# Substitutions in a nanobody against a Photobacterium zinc-binding domain-containing protein

Target sequence: MSAVVNPYALTDKRLAQGMATGIFAITELGLEKKCTMCGDWYPFDDEFYQSYFIKAKNRHQVKAECKACCIERYRNHLRKKPQ

Starting nanobody (VHH): QVQLQESGGGLVQAGGSLTLSCAVSGLISNLESVGWFRQAPGKEREFVAAIVTSTGRTYYTDSVKGRFTISRDNAKNTVFLQMNSLKPEDTAVYYCAAWMRSRDYPSGRRYFETYWGQGTQVTVSS

Here is the predicted structure of the unmutated complex.
Amino acid sequence: MSAVVNPYALTDKRLAQGMATGIFAITELGLEKKCTMCGDWYPFDDEFYQSYFIKAKNRHQVKAECKACCIERYRNHLRKKPQ
Amino acid sequence: QVQLQESGGGLVQAGGSLTLSCAVSGLISNLESVGWFRQAPGKEREFVAAIVTSTGRTYYTDSVKGRFTISRDNAKNTVFLQMNSLKPEDTAVYYCAAWMRSRDYPSGRRYFETYWGQGTQVTVSS
């Protein structure tokens, strides 16, 4: 018997939908997600993806972009400051 | 390229057991993992189980944990789904899926591509 990984408490339906549509894959690193911004694949955990709690749904939601892309977007915003 | 051939589906009584097989052939050196999905009438295709070829690590959806076991015969490149304690809600078309590792050579990025079998019907009667 082996473990089932659900680090962000996604419903089985949402996890299965991501696998069926090619957003998630099972790899030697475990469950991986494709970043919607850069297209690279990373482990689907809090090292690579940011989650936030949705009080109205009493559940977590995970950002579609990896943390690295979120940081680079913020840095690009700062670089566009005049003078 | 990879080919997936499922077998072992059929009609079984509730509480019974059934073993599905998925024979994987073709370019198997890039085979990352093999798994099973299922689709009941009027529902979305959903994940059931998967096995990683390099480590043998397994994953299951919660509703089948403890009842289904996925395994692989490395010598024959065949993946099995042993289904025990079957329930009417397990009735579905079961699809074998393979995740193939590939690489975009200009960027060096790895990609995963999903390949699907044709499906095999499992019907669990009460």

The site on this Photobacterium protein spans a helix carrying Asp12, Ala16, Met19 and Ala20, a strand and loop from Ala25 to Glu28, and a patch around Glu32, Asp40 and Trp41. Numbering is sequential along each chain, with no antibody scheme. Every structure and binding outcome here is computed rather than measured.

The binder's framework covers the helix with Phe37, Phe47 and Trp116. Its Ser33 hydrogen-bonds to the backbone of target Ile26, a residue also contacted by binder Ala50, Tyr59 and Trp99. In CDR3, Phe112 lies against target Ala25, Thr27 and Trp41, while Arg109 and Arg110 form salt bridges with target Asp40 and Glu32, respectively.

Each mutant is made from and compared with the baseline, meaning the best design so far.

## A50V

The predicted affinity for A50V is essentially unaltered. Both side chains at this CDR2 position touch target Ile26. With valine, binder Val52 also reaches Ile26 while Ser33 stops packing against it, so the extra bulk may simply redistribute contacts. Ala50 stays.

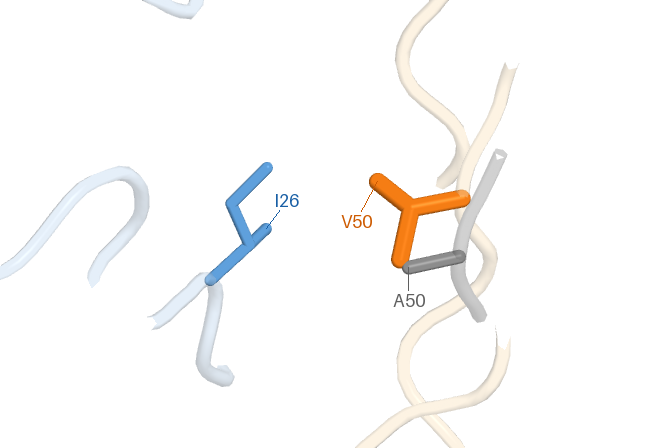
A50V beside target Ile26, with the old side chain in gray, the new one in orange and the target in blue. Dashes in these pictures mark polar contacts in a single prediction; only those that persist from model to model count as bonds in the text.

## T58I

The model suggests that T58I leaves affinity about where it was. Thr58 in CDR2 only grazes target Ala3, and isoleucine merely brushes Ser2 and Ala3, probably burying too little surface to matter.

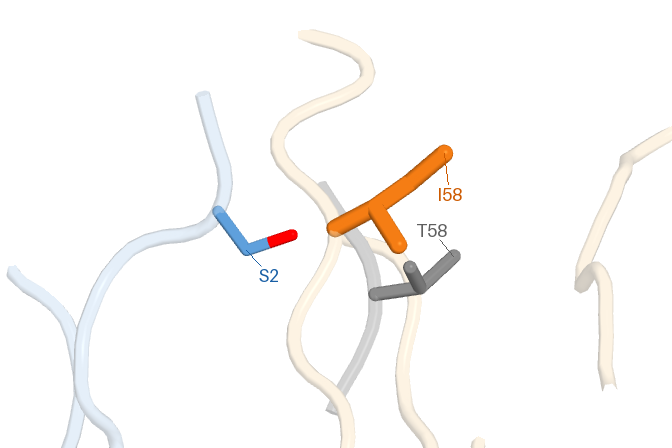
T58I beside target Ser2.

## S33W

S33W is expected to make the nanobody a weaker binder. Serine in CDR1 rests against target Ile26 and bonds to its backbone, whereas the mutant cannot be placed reliably. Tryptophan lacks the hydroxyl and is probably too large for this spot.

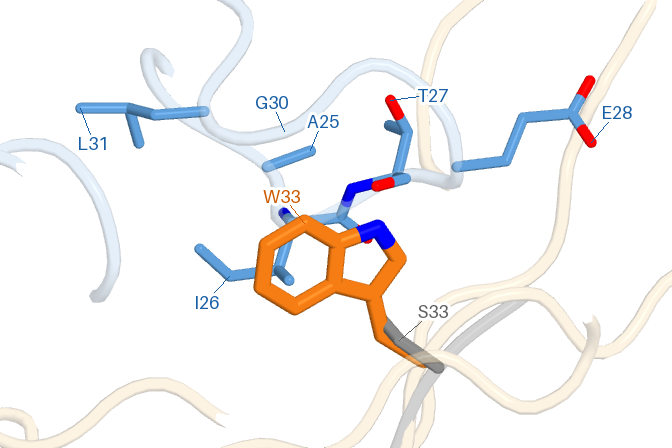
S33W laid onto the baseline pose, with target Ala25 to Glu28, Gly30 and Leu31.

## T58N

In the computational screen, T58N is predicted to leave binding much the same. Threonine's faint contact with target Ala3 becomes a faint contact with Ser2 and Ala3, and the amide finds no steady hydrogen-bond partner.

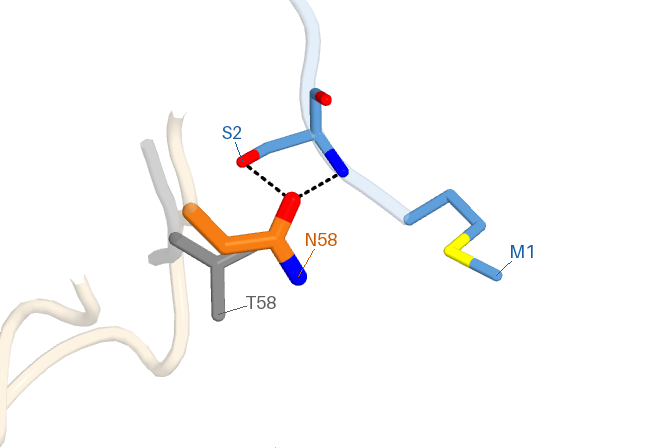
T58N beside target Met1 and Ser2.

## S33R

Predicted affinity for S33R is compromised. The serine that bonds to target Ile26 is gone, and no dependable pose emerges. Arginine can donate hydrogen bonds, but it is presumably too long to reproduce such a close approach to the backbone.

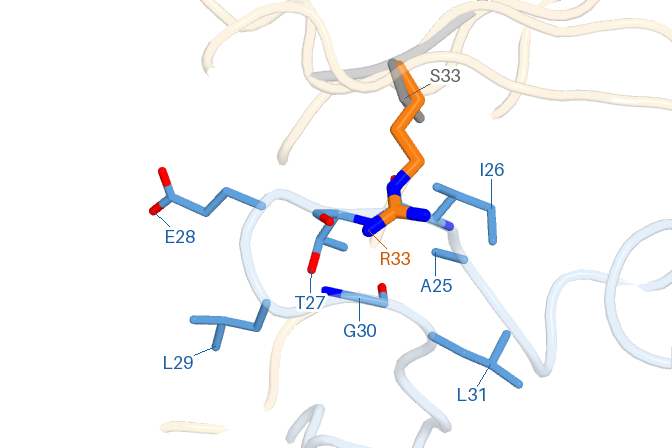
S33R laid onto the baseline pose, with target Ala25 to Leu31.

## A50Y+Y59S

The model suggests that A50Y+Y59S leaves affinity lower than before. Both original CDR2 residues contact target Ile26, with Tyr59 also reaching Val5, but the mutant's placement is uncertain. Crowding at 50 or lost aromatic packing at 59 could each be responsible.

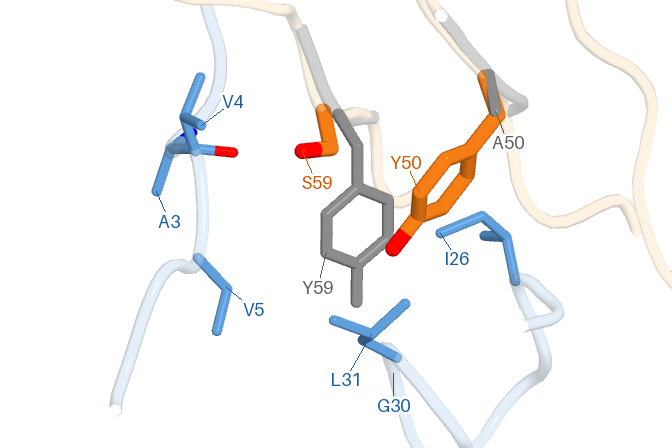
A50Y+Y59S laid onto the baseline pose, near target residues including Val5 and Ile26.

## T58E

T58E is expected to leave the nanobody about as good a binder. The glancing contact moves from target Ala3 to Ser2, with no salt bridge, and the framework gains some contacts and loses others. Hydrophobic, polar and acidic replacements all make little difference, so Thr58 stays.

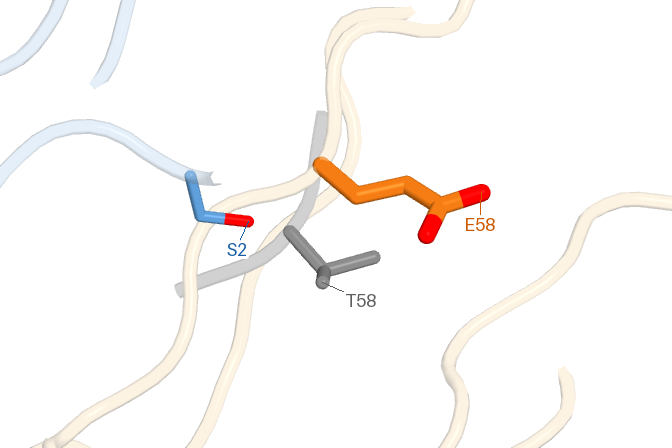
T58E beside target Ser2.

## T114M

T114M is predicted to strengthen binding. Thr114 in CDR3 has no persistent contact, while methionine reaches target Met19 on the helix. Its longer, flexible, nonpolar side chain plausibly extends the hydrophobic patch that binder Phe37 and Phe47 form there. This mutant becomes the baseline.

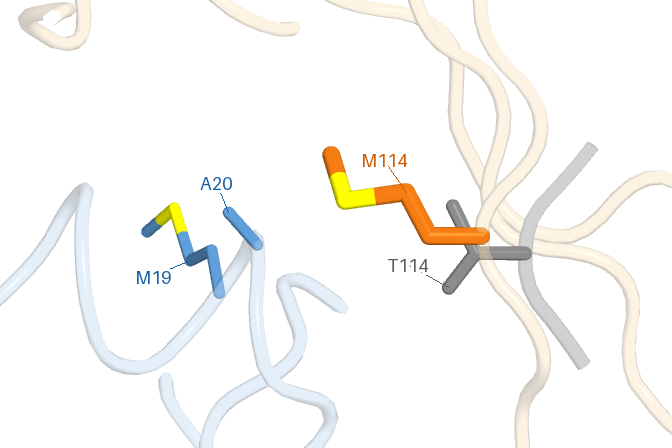
T114M beside target Met19 and Ala20.

## S33A+S54G

Predicted affinity for S33A+S54G is severely compromised. Alanine removes the hydroxyl that bonds to target Ile26, glycine removes a CDR2 side chain that only skims target Glu28, and the mutant has no convincing pose. The lost hydrogen bond is the likelier cause, though this pair cannot establish that.

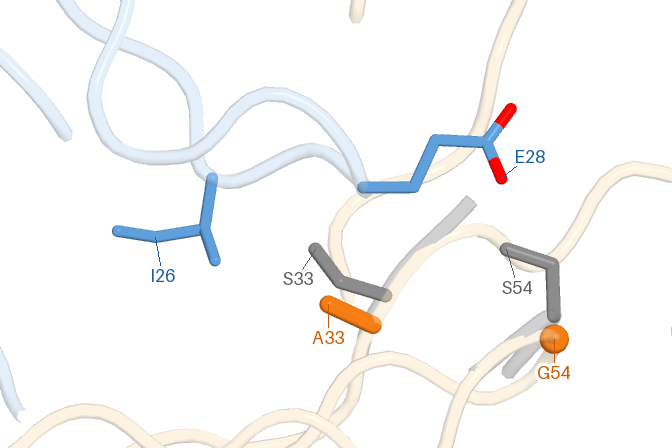
S33A+S54G beside target Ile26 and Glu28.

## T53W+S54G

The model suggests that T53W+S54G leaves affinity higher than before. Position 53 has no steady target contact before or after, and position 54 loses its light touch on target Glu28. Elsewhere, binder Thr61 gains contact with target Asp12.

These contacts do not readily explain the gain, although a change in CDR2 shape is possible. Neither substitution can be credited alone, and both enter the baseline.

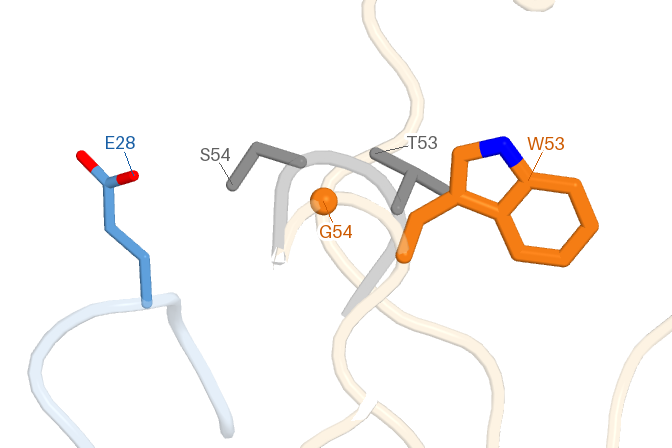
T53W+S54G near target Glu28.

## S33G

S33G is expected to make the nanobody a far weaker binder. Glycine has no side chain to pack against target Ile26 or bond to its backbone, and the pose becomes unreliable. With both larger and smaller residues faring badly, serine's combination of small size and a hydroxyl seems to be what counts.

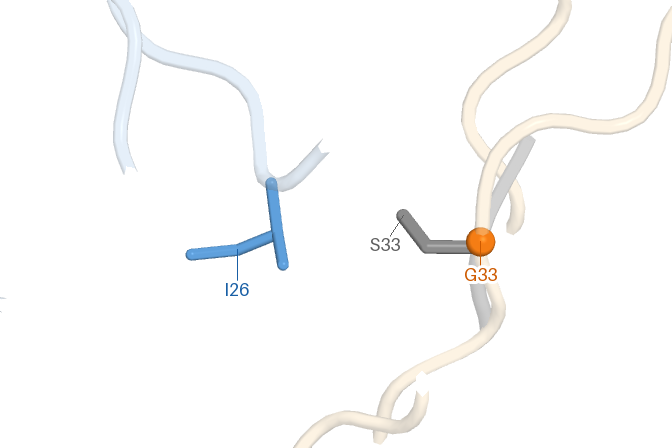
S33G beside target Ile26.

## V52I+F112L

In the screen, V52I+F112L is predicted to weaken binding. Ile52 keeps valine's contacts with target Thr27 and Glu28 and adds Ile26, while binder Ser33 loses its packing there. Leu112 still touches target Trp41 and gains a backbone hydrogen bond to it, but gives up Ala25 and Thr27. Losing the ring may be the cost, although Ile52 could contribute.

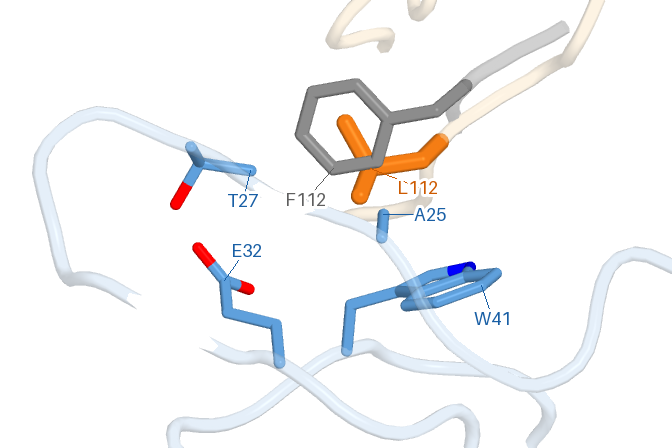
F112L beside target Ala25, Thr27, Glu32 and Trp41.

## Y111G+F112H

Predicted affinity for Y111G+F112H is compromised. Position 111 just brushes target Trp41 either way, and His112 keeps phenylalanine's contacts with target Ala25, Thr27 and Trp41. Elsewhere, binder Glu32 loses its hydrogen bond to the backbone of target Glu28. A more polar ring may suit this patch less well, or glycine may loosen CDR3.

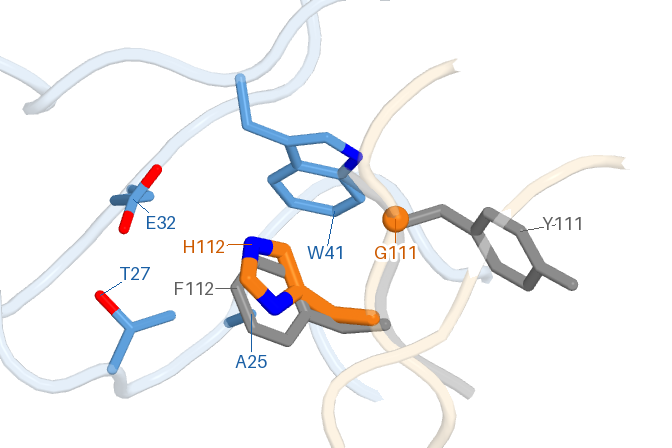
Y111G+F112H beside target Ala25, Thr27, Glu32 and Trp41.

## R101S

The model suggests that R101S lowers affinity. Neither arginine nor serine at this CDR3 position touches the target consistently, so direct contacts do not explain the result. Arg101 might support the loop or attract the target's acidic residues from a distance.

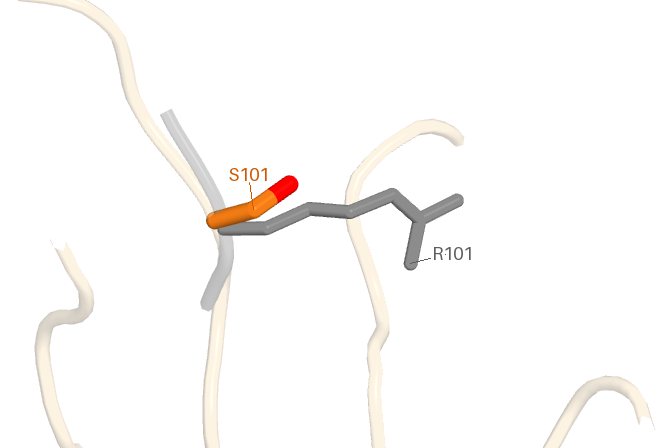
R101S, with no target residue close enough to draw.

## V52T

V52T is expected to give a roughly equal binder. Valine rests against target Thr27 and Glu28, whereas threonine drops Thr27 and hydrogen-bonds to Glu28, as do the backbones of binder Gly54 and Thr55. Lost packing, and the approach of binder Glu32 to the similarly charged Glu28, may offset those bonds. Val52 stays.

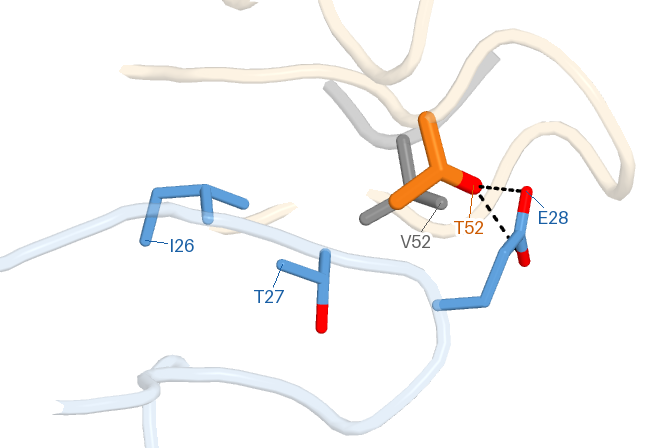
V52T beside target Ile26, Thr27 and Glu28.

## A50P

A50P is predicted to strengthen binding. Proline touches target Ile26 just as alanine does, and the gains appear in the binder's framework: Phe47 reaches target Ile26, Arg45 meets Ala16, and Ser63 hydrogen-bonds to Asp12. Since the similarly sized valine brings no benefit in the starting design, proline's ring shape or backbone restraint may be what seats the binder better. A50P joins the baseline.

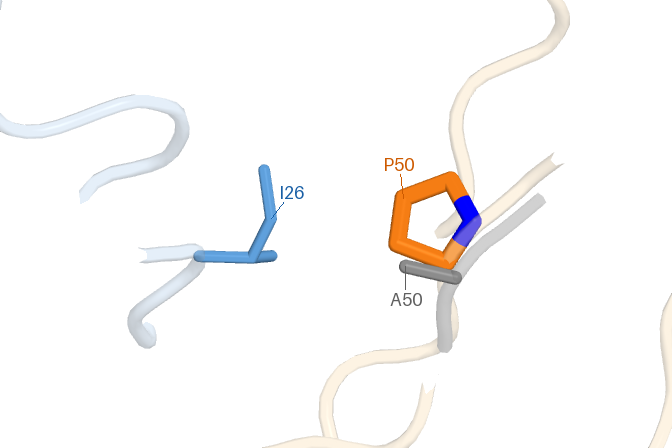
A50P beside target Ile26.

## S33A+F112I

Predicted affinity for S33A+F112I is badly compromised. The mutant lacks both the hydroxyl that bonds to target Ile26 and the ring that covers target Ala25, Thr27 and Trp41. Its pose is too uncertain to assign new contacts, and either loss could be responsible.

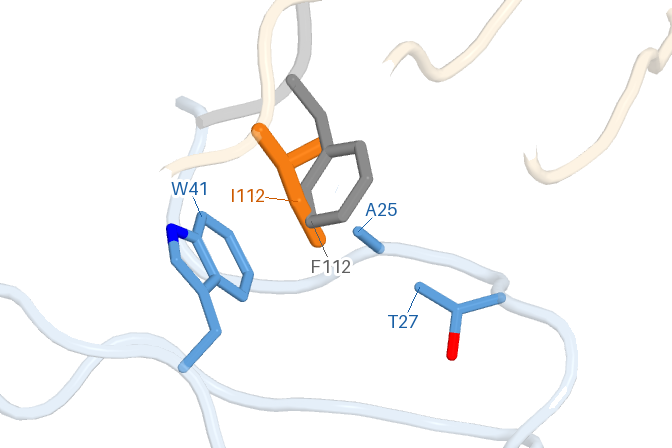
F112I from the S33A+F112I mutant, beside target Ala25, Thr27 and Trp41.

## F112I

The model suggests that F112I alone leaves affinity far lower than before. Isoleucine retains target Ala25 and Trp41 but loses Thr27, and binder Glu32 no longer bonds to the backbone of target Glu28. A new salt bridge from binder Arg101 to target Glu32 does not compensate. A branched aliphatic side chain apparently cannot replace phenylalanine's broad, flat face.

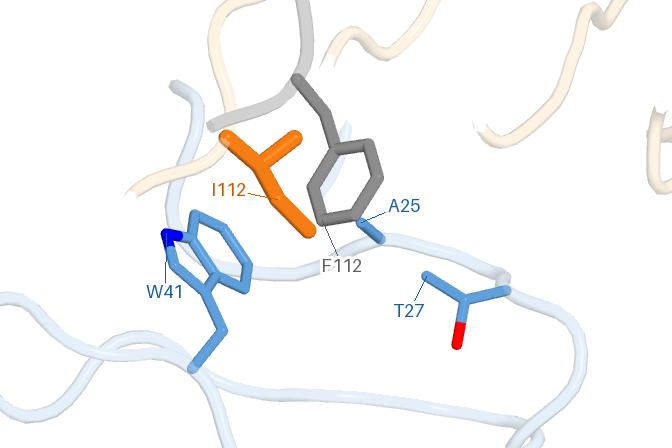
F112I beside target Ala25, Thr27 and Trp41.

## L31P+F112I

L31P+F112I is expected to make the nanobody a much weaker binder. Position 31 in CDR1 makes no lasting target contact as leucine or proline. Ile112 again loses target Thr27, and some framework contacts with the helix disappear. F112I alone is enough for a large drop, and proline offers no evident rescue.

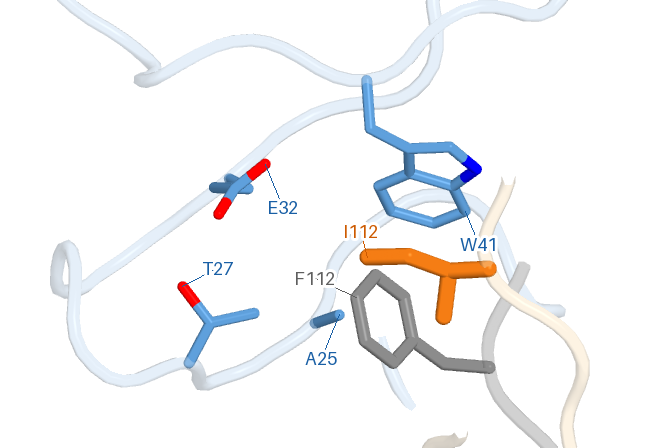
F112I from the L31P+F112I mutant, beside target Ala25, Thr27, Glu32 and Trp41.

## The final design and what the target wants

The best design carries A50P+T53W+S54G+T114M: QVQLQESGGGLVQAGGSLTLSCAVSGLISNLESVGWFRQAPGKEREFVAPIVWGTGRTYYTDSVKGRFTISRDNAKNTVFLQMNSLKPEDTAVYYCAAWMRSRDYPSGRRYFEMYWGQGTQVTVSS

It is predicted to bind far better than the starting nanobody, with moderate confidence in the modelled interface.

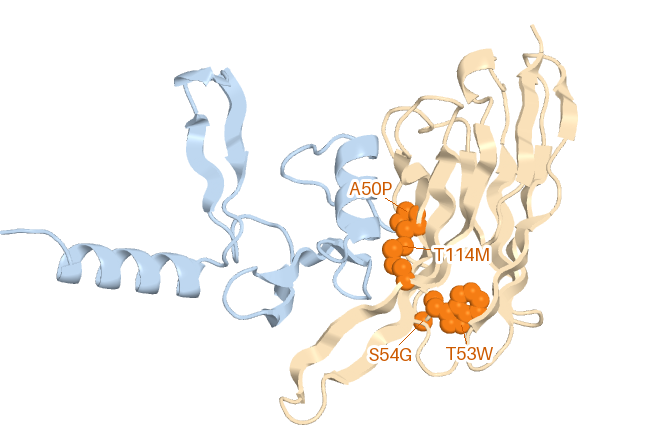
The final complex, with the target in pale blue, the binder in pale orange and the side chains changed by A50P+T53W+S54G+T114M as orange spheres.

The predictions favor a binder that grips the target's Ala25 to Glu28 stretch. That means a small hydroxyl side chain, serine, at binder position 33 and a nonpolar aromatic ring, phenylalanine, at 112. Compact Pro50 and aromatic Phe47, Tyr59 and Trp99 enclose target Ile26.

On the helix, they favor hydrophobic cover for target Met19, including binder Met114, and the final model has hydrogen bonds from binder Thr61 and Ser63 to target Asp12. Binder Arg109 and Arg110 pair with target Asp40 and Glu32, though no mutant tests them. Trp53 with Gly54 is favored as a pair, and Arg101 is worth keeping despite its lack of steady contact.

Binder position 58 tolerates varied chemistry, and 52 accepts valine or threonine. The predictions argue against enlarging or trimming Ser33, against isoleucine at 112 and, less certainly because they appear only in pairs, against leucine or histidine at 112 and tyrosine at 50 with serine at 59.